Researcher: The target is aspartate kinase from an unclassified member of the Cyanobacteriota, possibly a single domain of it: MSLIIQKYDQAYLESVEKIRTVASHICQTVKAGNSVVVVAPVMAEMTARWIGFADEISTNSYLRERNMIIAAGEQVAIALLSMALQELGQPAISLTNYQIGIITEAEYMDPLSLNIQTERIERYLNEEKVVVLTDFHNLTTTENIEIWPLEQGVIDASTDAFIIALSAKLQANHCEIYTDKCGLFTAYPQILPNIRL

The starting nanobody, numbered sequentially along its chain, is: QVQLQESGGGLVQAGGSLRLSCAASGSTLKYYTMGWYRQAPGKEREFVAAITWNGKTNYADSVKGRFTISRDNAKNTVYLQMNSLKPEDTAVYYCAVRHIFRPYNPYWGQGTQVTVSS

Predicted starting complex, target first:
Amino acid sequence: MSLIIQKYDQAYLESVEKIRTVASHICQTVKAGNSVVVVAPVMAEMTARWIGFADEISTNSYLRERNMIIAAGEQVAIALLSMALQELGQPAISLTNYQIGIITEAEYMDPLSLNIQTERIERYLNEEKVVVLTDFHNLTTTENIEIWPLEQGVIDASTDAFIIALSAKLQANHCEIYTDKCGLFTAYPQILPNIRL
Amino acid sequence: QVQLQESGGGLVQAGGSLRLSCAASGSTLKYYTMGWYRQAPGKEREFVAAITWNGKTNYADSVKGRFTISRDNAKNTVYLQMNSLKPEDTAVYYCAVRHIFRPYNPYWGQGTQVTVSS
Repeated sequence: MSLIIQKYDQAYLESVEKIRTVASHICQTVKAGNSVVVVAPVMAEMTARWIGFADEISTNSYLRERNMIIAAGEQVAIALLSMALQELGQPAISLTNYQIGIITEAEYMDPLSLNIQTERIERYLNEEKVVVLTDFHNLTTTENIEIWPLEQGVIDASTDAFIIALSAKLQANHCEIYTDKCGLFTAYPQILPNIRL
Repeated sequence: QVQLQESGGGLVQAGGSLRLSCAASGSTLKYYTMGWYRQAPGKEREFVAAITWNGKTNYADSVKGRFTISRDNAKNTVYLQMNSLKPEDTAVYYCAVRHIFRPYNPYWGQGTQVTVSS
């Protein structure tokens, strides 16, 4: 089975029109004879509005609760993309990090050691479904947003490390990164052969 | 990846003013909270000022009323207007930005020296 992991930058899912465009592109990848796992970003404008509500409540960090808001925005994105795929006739399912067994709190870890339940993902891929996953965001929390440089255990490249770990565990043929920013995602070109700059 | 470049530091007499700038490249700052920190020799880095993605400001008590943070999203730039400078404000000033959806991953500038002579 030829398996492709596709990661989309948040610019690709910021409107229903863009979600439909991404869904059409995924369908083309499937029609070319590939199984596809999608890693989708948060819906930025809606989620930023909800973060604005959090800012109205408090200027303090409350990072755990703010991460809950971000996770909700990611869950909306994967649900809408899954719906768009199914409207195009492509079977699809969305799965949250909890549903694939990723550690949900208290433990900050090297993303390459994540415990991902690949059996569930593989089952849906064998049913010819596109699997739509959230981005990785729930490593650890801190109570003080004003102390940016002193936060422990946060890895700046955690999304890239997640994509690499997922690719290894699923034995993906390659990963495709879709971004509208030149130069920002060239950190792992030899592992991600179709990096779009 | 966001790359940050501070400018505007230098030597100034007590009671004077400086304006620091921090220009970002590599990404738009639309959904970023931006801030300034400073570090004097032998001391820990301390918070100075921040401005949220939607324009709310926050200041350390030691600079409140003297410093003003602002942002210009069209120029991808954050500013720190520093008035009524004191010798105690002498430090390396660092710009930092943090995406509101990745709150654990700040980007830091290289720092700019501000020296306030008595």

Modeller: All structures and binding effects here are predictions from modelled interfaces, not measurements.

Researcher: What does Phe101Leu do in the binder's CDR3?

Modeller: It is predicted to be harmful, so the starting sequence remains the working design. Phe101 lies against the target's Gln10, Val42, Ala44, Thr47, Ala48 and Ile70, while the mutant cannot be placed reliably. In this background, the smaller leucine may cover that largely nonpolar patch less well.

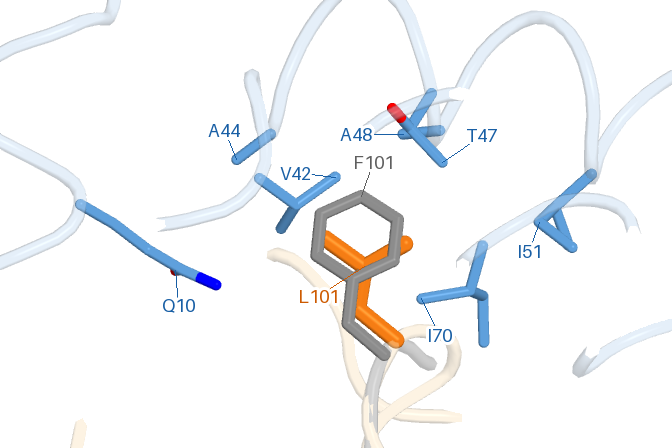
Phe101Leu near the target's Val42, Ala44, Thr47 and Ile70, with the old side chain gray, the new one orange and target residues blue. Dashes in these pictures mark polar contacts in a single prediction; only those that persist from model to model count as bonds in the text.

Researcher: And Tyr31Phe + Phe101Leu?

Modeller: That is a large predicted loss. Tyr31, in CDR1, rests against the target's Ala44, Glu45 and Ala48, and phenylalanine keeps its ring but lacks its hydroxyl. Losing that group may compound the leucine's effect, but there is no dependable pose to show how.

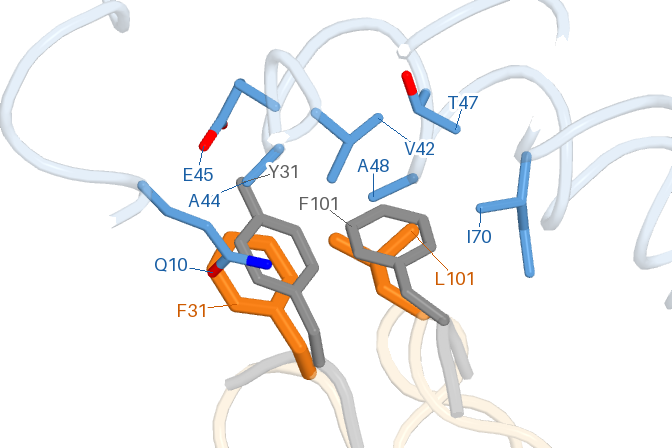
Tyr31Phe + Phe101Leu with the target's Val42, Ala44, Glu45 and Ala48.

Researcher: How does Tyr31Trp + Ala50Tyr fare?

Modeller: This mutant is predicted to bind more tightly and becomes the working design. Trp31 meets the same target residues as tyrosine with a broader ring. In CDR2, Tyr50 reaches the target's Thr59, where alanine had no lasting contact. The added surface may outweigh a lost hydrogen bond from the binder's Tyr104 to the target's Asn67, though neither substitution can be credited alone.

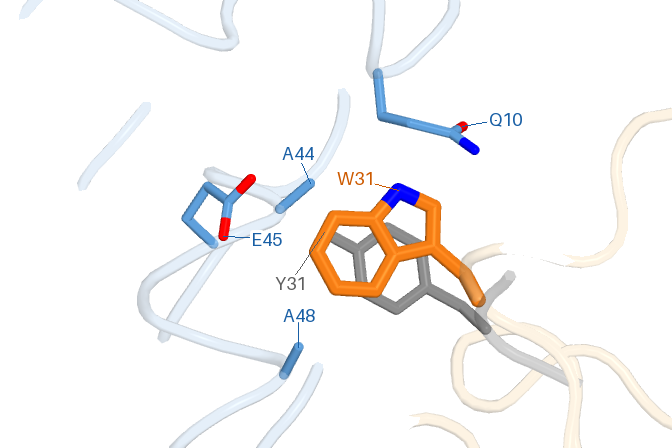
Tyr31Trp beside the target's Ala44, Glu45 and Ala48.

Researcher: What about Lys56His + Val97Met?

Modeller: It is a poorer predicted binder and is set aside. Lys56, in CDR2, hydrogen bonds to the backbone of the target's Asp55, whereas the shorter histidine only grazes Glu56. Met97, in CDR3, brushes the target's Trp148, which valine did not steadily reach, and the binder's Phe101 picks up the target's Gln10. These additions may not repay the missing hydrogen bond.

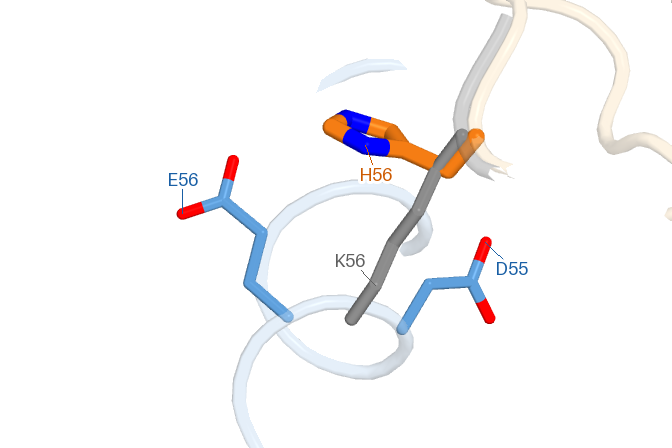
Lys56His near the target's Asp55 and Glu56.

Researcher: What happens with Trp53His in CDR2?

Modeller: It is predicted to be helpful and joins the working design. In the preceding design, Trp53 simply leans on the target's Ala48. Histidine keeps that contact, adds Ile51 and hydrogen bonds to the Ala48 backbone, while the binder's Phe101 gains the target's Gln10. A compact ring with polar nitrogens seems able to nestle against this helix and bond to it at once.

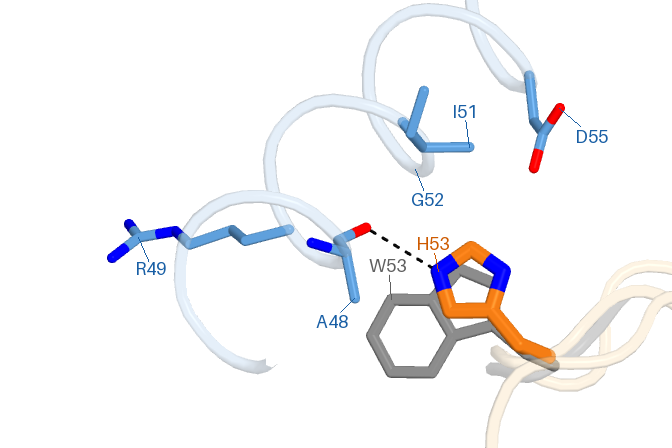
Trp53His with the target's Ala48, Ile51, Gly52 and Asp55.

Researcher: And Arg98Leu in CDR3?

Modeller: It is predicted to be very damaging, so Arg98 stays. Arginine lies against the target's Trp148, and a long side chain with a flat, charged tip suits an aromatic face. Leucine has neither the reach nor the charge, which may be the cause, although the mutant's placement is too uncertain to tell.

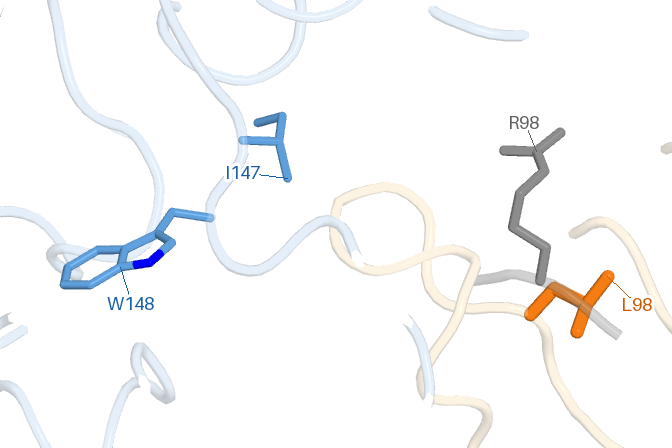
Arg98Leu beside the target's Ile147 and Trp148.

Researcher: What comes of Lys56Pro + Pro103Ile?

Modeller: The pair is predicted to bind much more weakly. Pro56 loses lysine's hydrogen bond to the target's Asp55 backbone and finds no stable replacement. In CDR3, Ile103 retains proline's contact with the target's Leu63 but trades Ile70 for the polar Asn67. Adding one proline and removing another could also reshape both loops, so the blame cannot be divided.

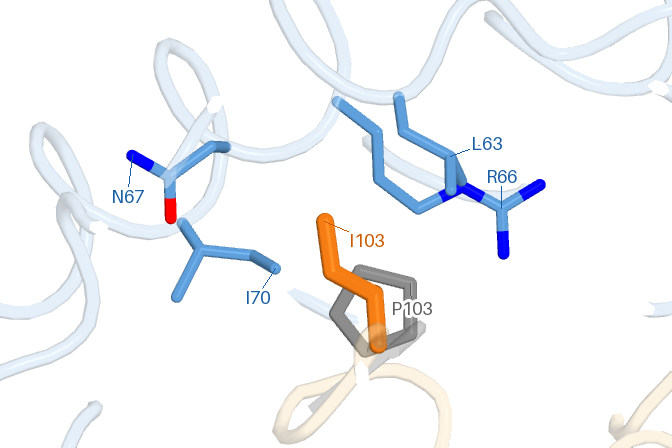
Pro103Ile among the target's Leu63, Asn67 and Ile70.

Researcher: How about His53Asn + Phe101His?

Modeller: This is a much poorer predicted binder, with no trustworthy pose. Asparagine removes the ring that sits against the target's Ala48 and Ile51, and histidine brings polarity to the patch around Val42 and Ile70 that Phe101 covers. Either could be costly.

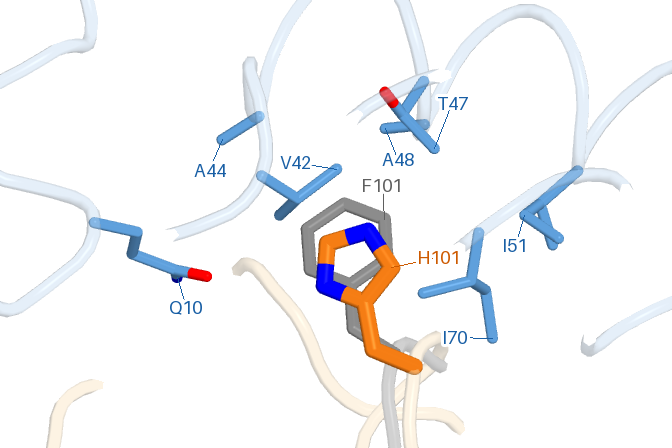
Phe101His, laid onto the earlier design's pose, near the target's Val42, Thr47, Ala48 and Ile70.

Researcher: And Arg98Leu + Tyr104Arg?

Modeller: A heavy predicted loss results. Besides removing Arg98 from the target's Trp148, this puts a charge where CDR3's Tyr104 touches the target's Leu63, Asn67 and Val154. No clear binding mode emerges. Since Arg98Leu is already very damaging in the predictions, we learn little about Arg104 itself.

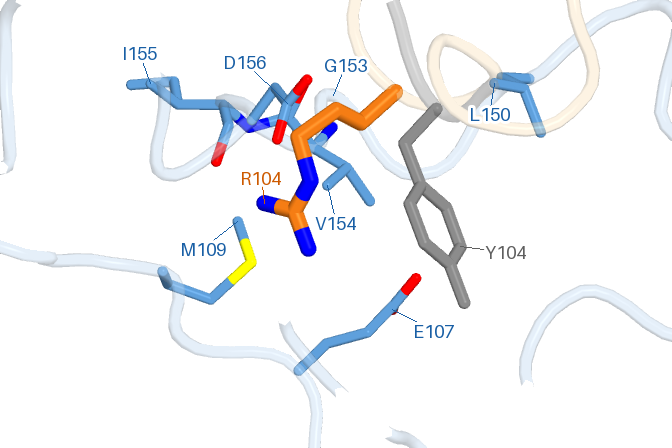
Tyr104Arg, laid onto the earlier design's pose, near the target's Leu150, Val154, Ile155 and Asp156.

Researcher: What does His99Asn + Pro106Val do in CDR3?

Modeller: It is predicted to be advantageous, and both substitutions enter the working design. His99 only skimmed the target's Gln10, and Asn99 has no regular partner. Pro106 touched the target's Leu150, whereas Val106 settles against Trp148 and Pro149. The binder's Trp108 gains the target's Gln152, and Phe101 exchanges Gln10 and Ile70 for Ile51. Better nonpolar cover around Trp148 is a plausible cause, but the substitutions are not separated.

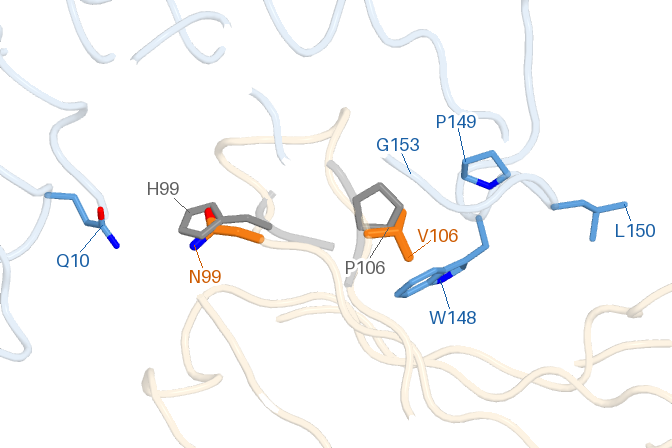
His99Asn + Pro106Val with the target's Gln10, Trp148, Pro149 and Leu150.

Researcher: What about Ser27Gln + Ile100Trp?

Modeller: It is predicted to be severely harmful and is dropped. Ser27, in CDR1, has no consistent target contact, while Ile100, in CDR3, fits against the target's Ala48 and Ile51. Tryptophan may be too bulky there, but with paired changes and an unresolved pose, that remains a guess.

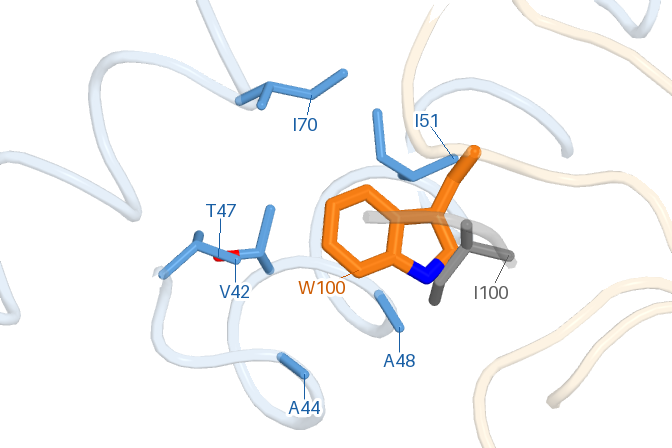
Ile100Trp near the target's Thr47, Ala48 and Ile51.

Researcher: And Tyr50Ala + Asn105Glu?

Modeller: Predicted binding is about unchanged, so the working design stands. Tyr50 now lies against the target's Ile147 and Trp148, and alanine keeps only Trp148. In CDR3, Glu105 touches the target's Ala157 in place of asparagine's partner Asp156, and the binder's Val106 slips off Trp148. The ring at position 50 appears dispensable, unless glutamate compensates.

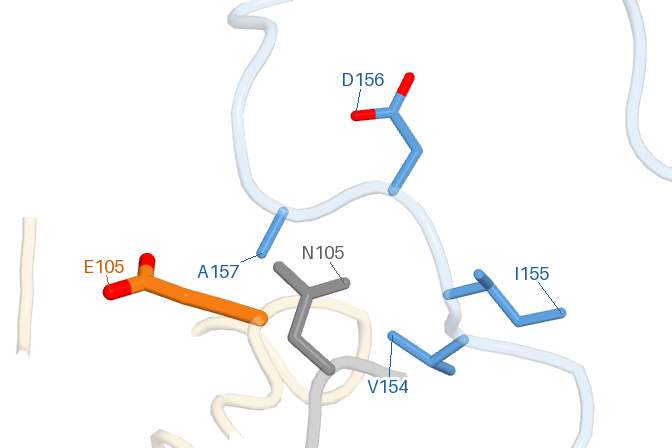
Asn105Glu beside the target's Val154, Asp156 and Ala157.

Researcher: How does Trp31Tyr + Phe101Leu compare?

Modeller: It is predicted to be tolerated, without earning a place. Tyr31 preserves tryptophan's contacts, and Leu101 holds the target's Val42, Ala44 and Thr47 but releases Ala48 and Ile51. The binder's Lys30 loses a salt bridge to the target's Glu45, and Val106 leaves Trp148 and Pro149. These losses do not explain the level result. Leucine was a predicted loss in the starting design, so its cost seems to depend on the rest of the binder.

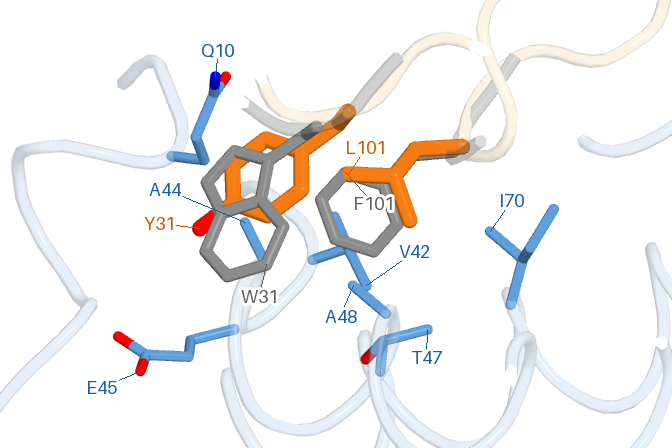
Trp31Tyr + Phe101Leu with the target's Val42, Ala44, Glu45, Thr47 and Ala48.

Researcher: What happens with His53Leu?

Modeller: It is predicted to bind far more weakly. Leucine cannot make histidine's side-chain hydrogen bond to the target's Ala48 backbone, and it loses Ile51 while hardly reaching Ala48. With nothing else changed, this suggests that a nonpolar group of similar size cannot stand in for the polar ring.

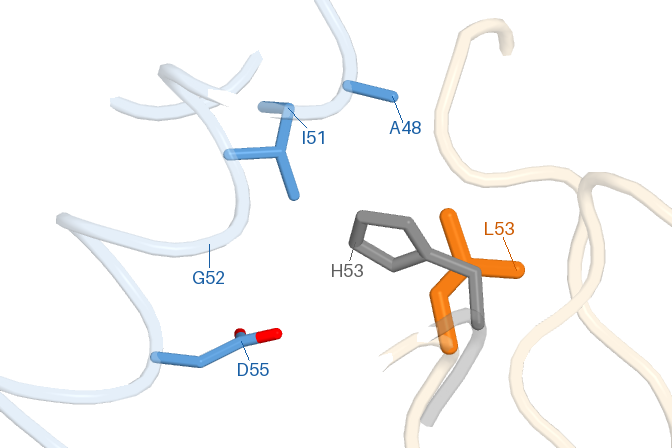
His53Leu beside the target's Ala48, Ile51 and Asp55.

Researcher: And Trp31Tyr + His53Asn?

Modeller: The mutant is predicted to be strongly damaging. Tyr31 still meets the target's Ala44, Glu45 and Ala48, but Asn53 has only a faint contact with Ala48, without the hydrogen bond or Ile51. Because Tyr31 appeared in a tolerated mutant, asparagine is the likelier cause. Polarity without histidine's shape seems insufficient.

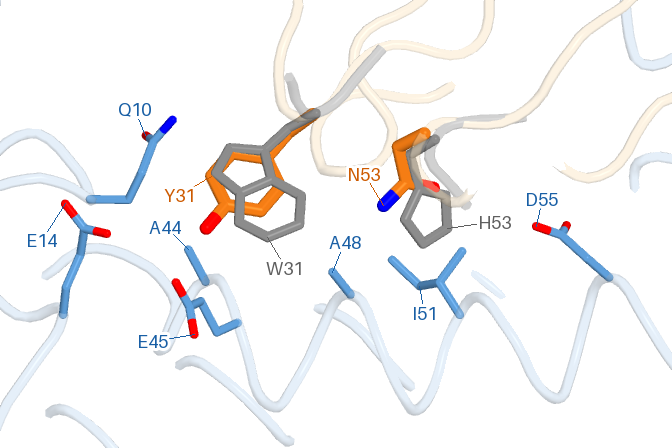
Trp31Tyr + His53Asn with the target's Ala44, Glu45, Ala48 and Ile51.

Researcher: What about Trp31Tyr + Tyr104Ser?

Modeller: This pair is predicted to be harmless but no improvement, and is not kept. Tyr31 retains the target's Ala44 and Ala48 but not Glu45. Ser104 replaces tyrosine's firm contact with the target's Leu63 by light touches on Leu63, Val154, Ile155 and Asp156, and the binder's Trp108 leaves Gln152. A large ring at position 104 appears optional here.

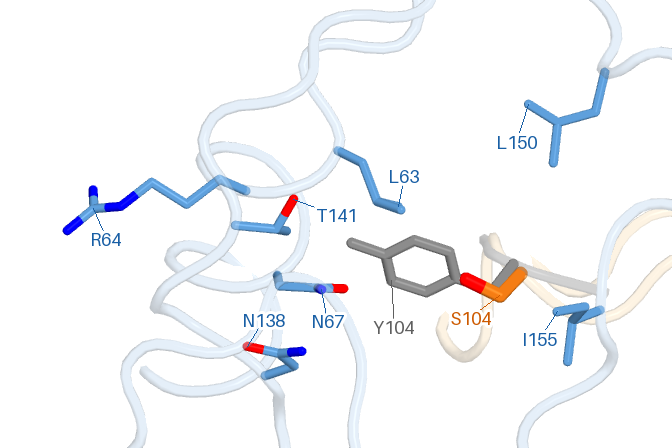
Tyr104Ser near the target's Leu63, Asn67 and Ile155.

Researcher: How does Thr52Tyr fare in CDR2?

Modeller: It is a predicted loss, so Thr52 stays. Threonine just brushes the target's Asp55, whereas tyrosine presses against it, and the binder's Tyr50 gains a hydrogen bond to the target's Trp148. The added contacts do not account for the outcome, though covering a charged carboxylate with a ring could carry a cost.

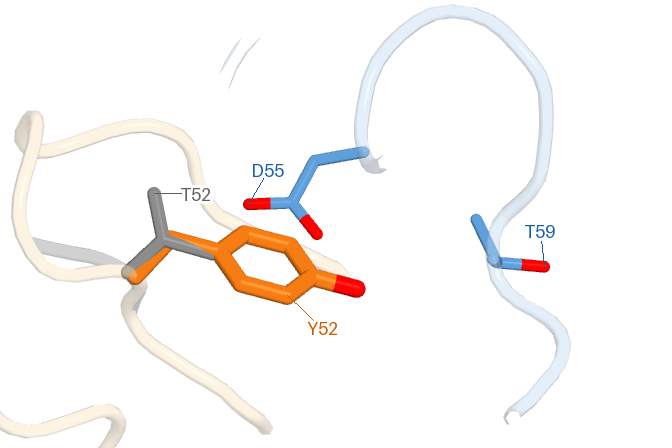
Thr52Tyr near the target's Asp55 and Thr59.

Researcher: Which design comes out best overall?

Modeller: The one carrying Tyr31Trp + Ala50Tyr + Trp53His + His99Asn + Pro106Val. It is predicted to bind much more tightly than the starting nanobody, with moderate confidence in its modelled interface.

Its sequence is: QVQLQESGGGLVQAGGSLRLSCAASGSTLKWYTMGWYRQAPGKEREFVAYITHNGKTNYADSVKGRFTISRDNAKNTVYLQMNSLKPEDTAVYYCAVRNIFRPYNVYWGQGTQVTVSS

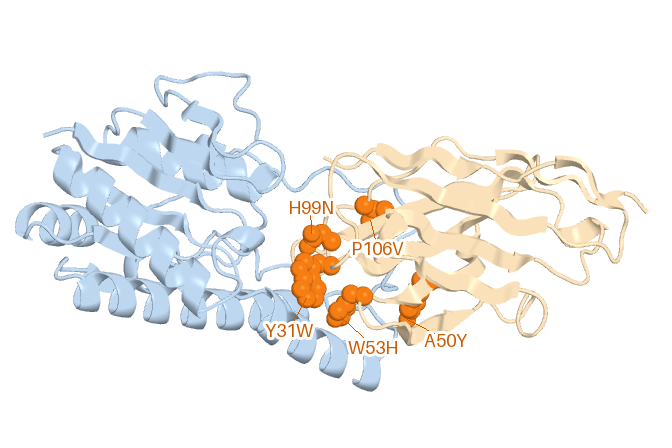
The final complex, with the target pale blue, the binder pale orange and side chains that differ from the start as orange spheres.

Researcher: What does this target want from a binder?

Modeller: The predictions favor covering two main areas. One is the target's helix from Ala44 to Ile51, met by the binder's Trp31, His53, Ile100 and Phe101. Position 53 does best with histidine, which combines a compact ring with a hydrogen bond to the target's backbone. Position 31 accepts tryptophan or tyrosine. Position 100 suits isoleucine, and phenylalanine is the safest choice at 101, where leucine passes only in some backgrounds.

The other area is the target's Trp148 and its neighbours, surrounded by the binder's Thr33, Tyr37, Tyr50, Ala96, Arg98 and Val106. The predictions favor arginine at 98, which also hydrogen bonds to the target's Ile147 backbone, within mostly nonpolar surroundings. Binder positions 50, 104 and 105 look more forgiving.

The clearest things to avoid are leucine at 53 or 98 and tyrosine at 52. On evidence from paired substitutions only, the predictions also discourage asparagine at 53, tryptophan at 100, histidine at 101, and replacing Lys56 or Pro103.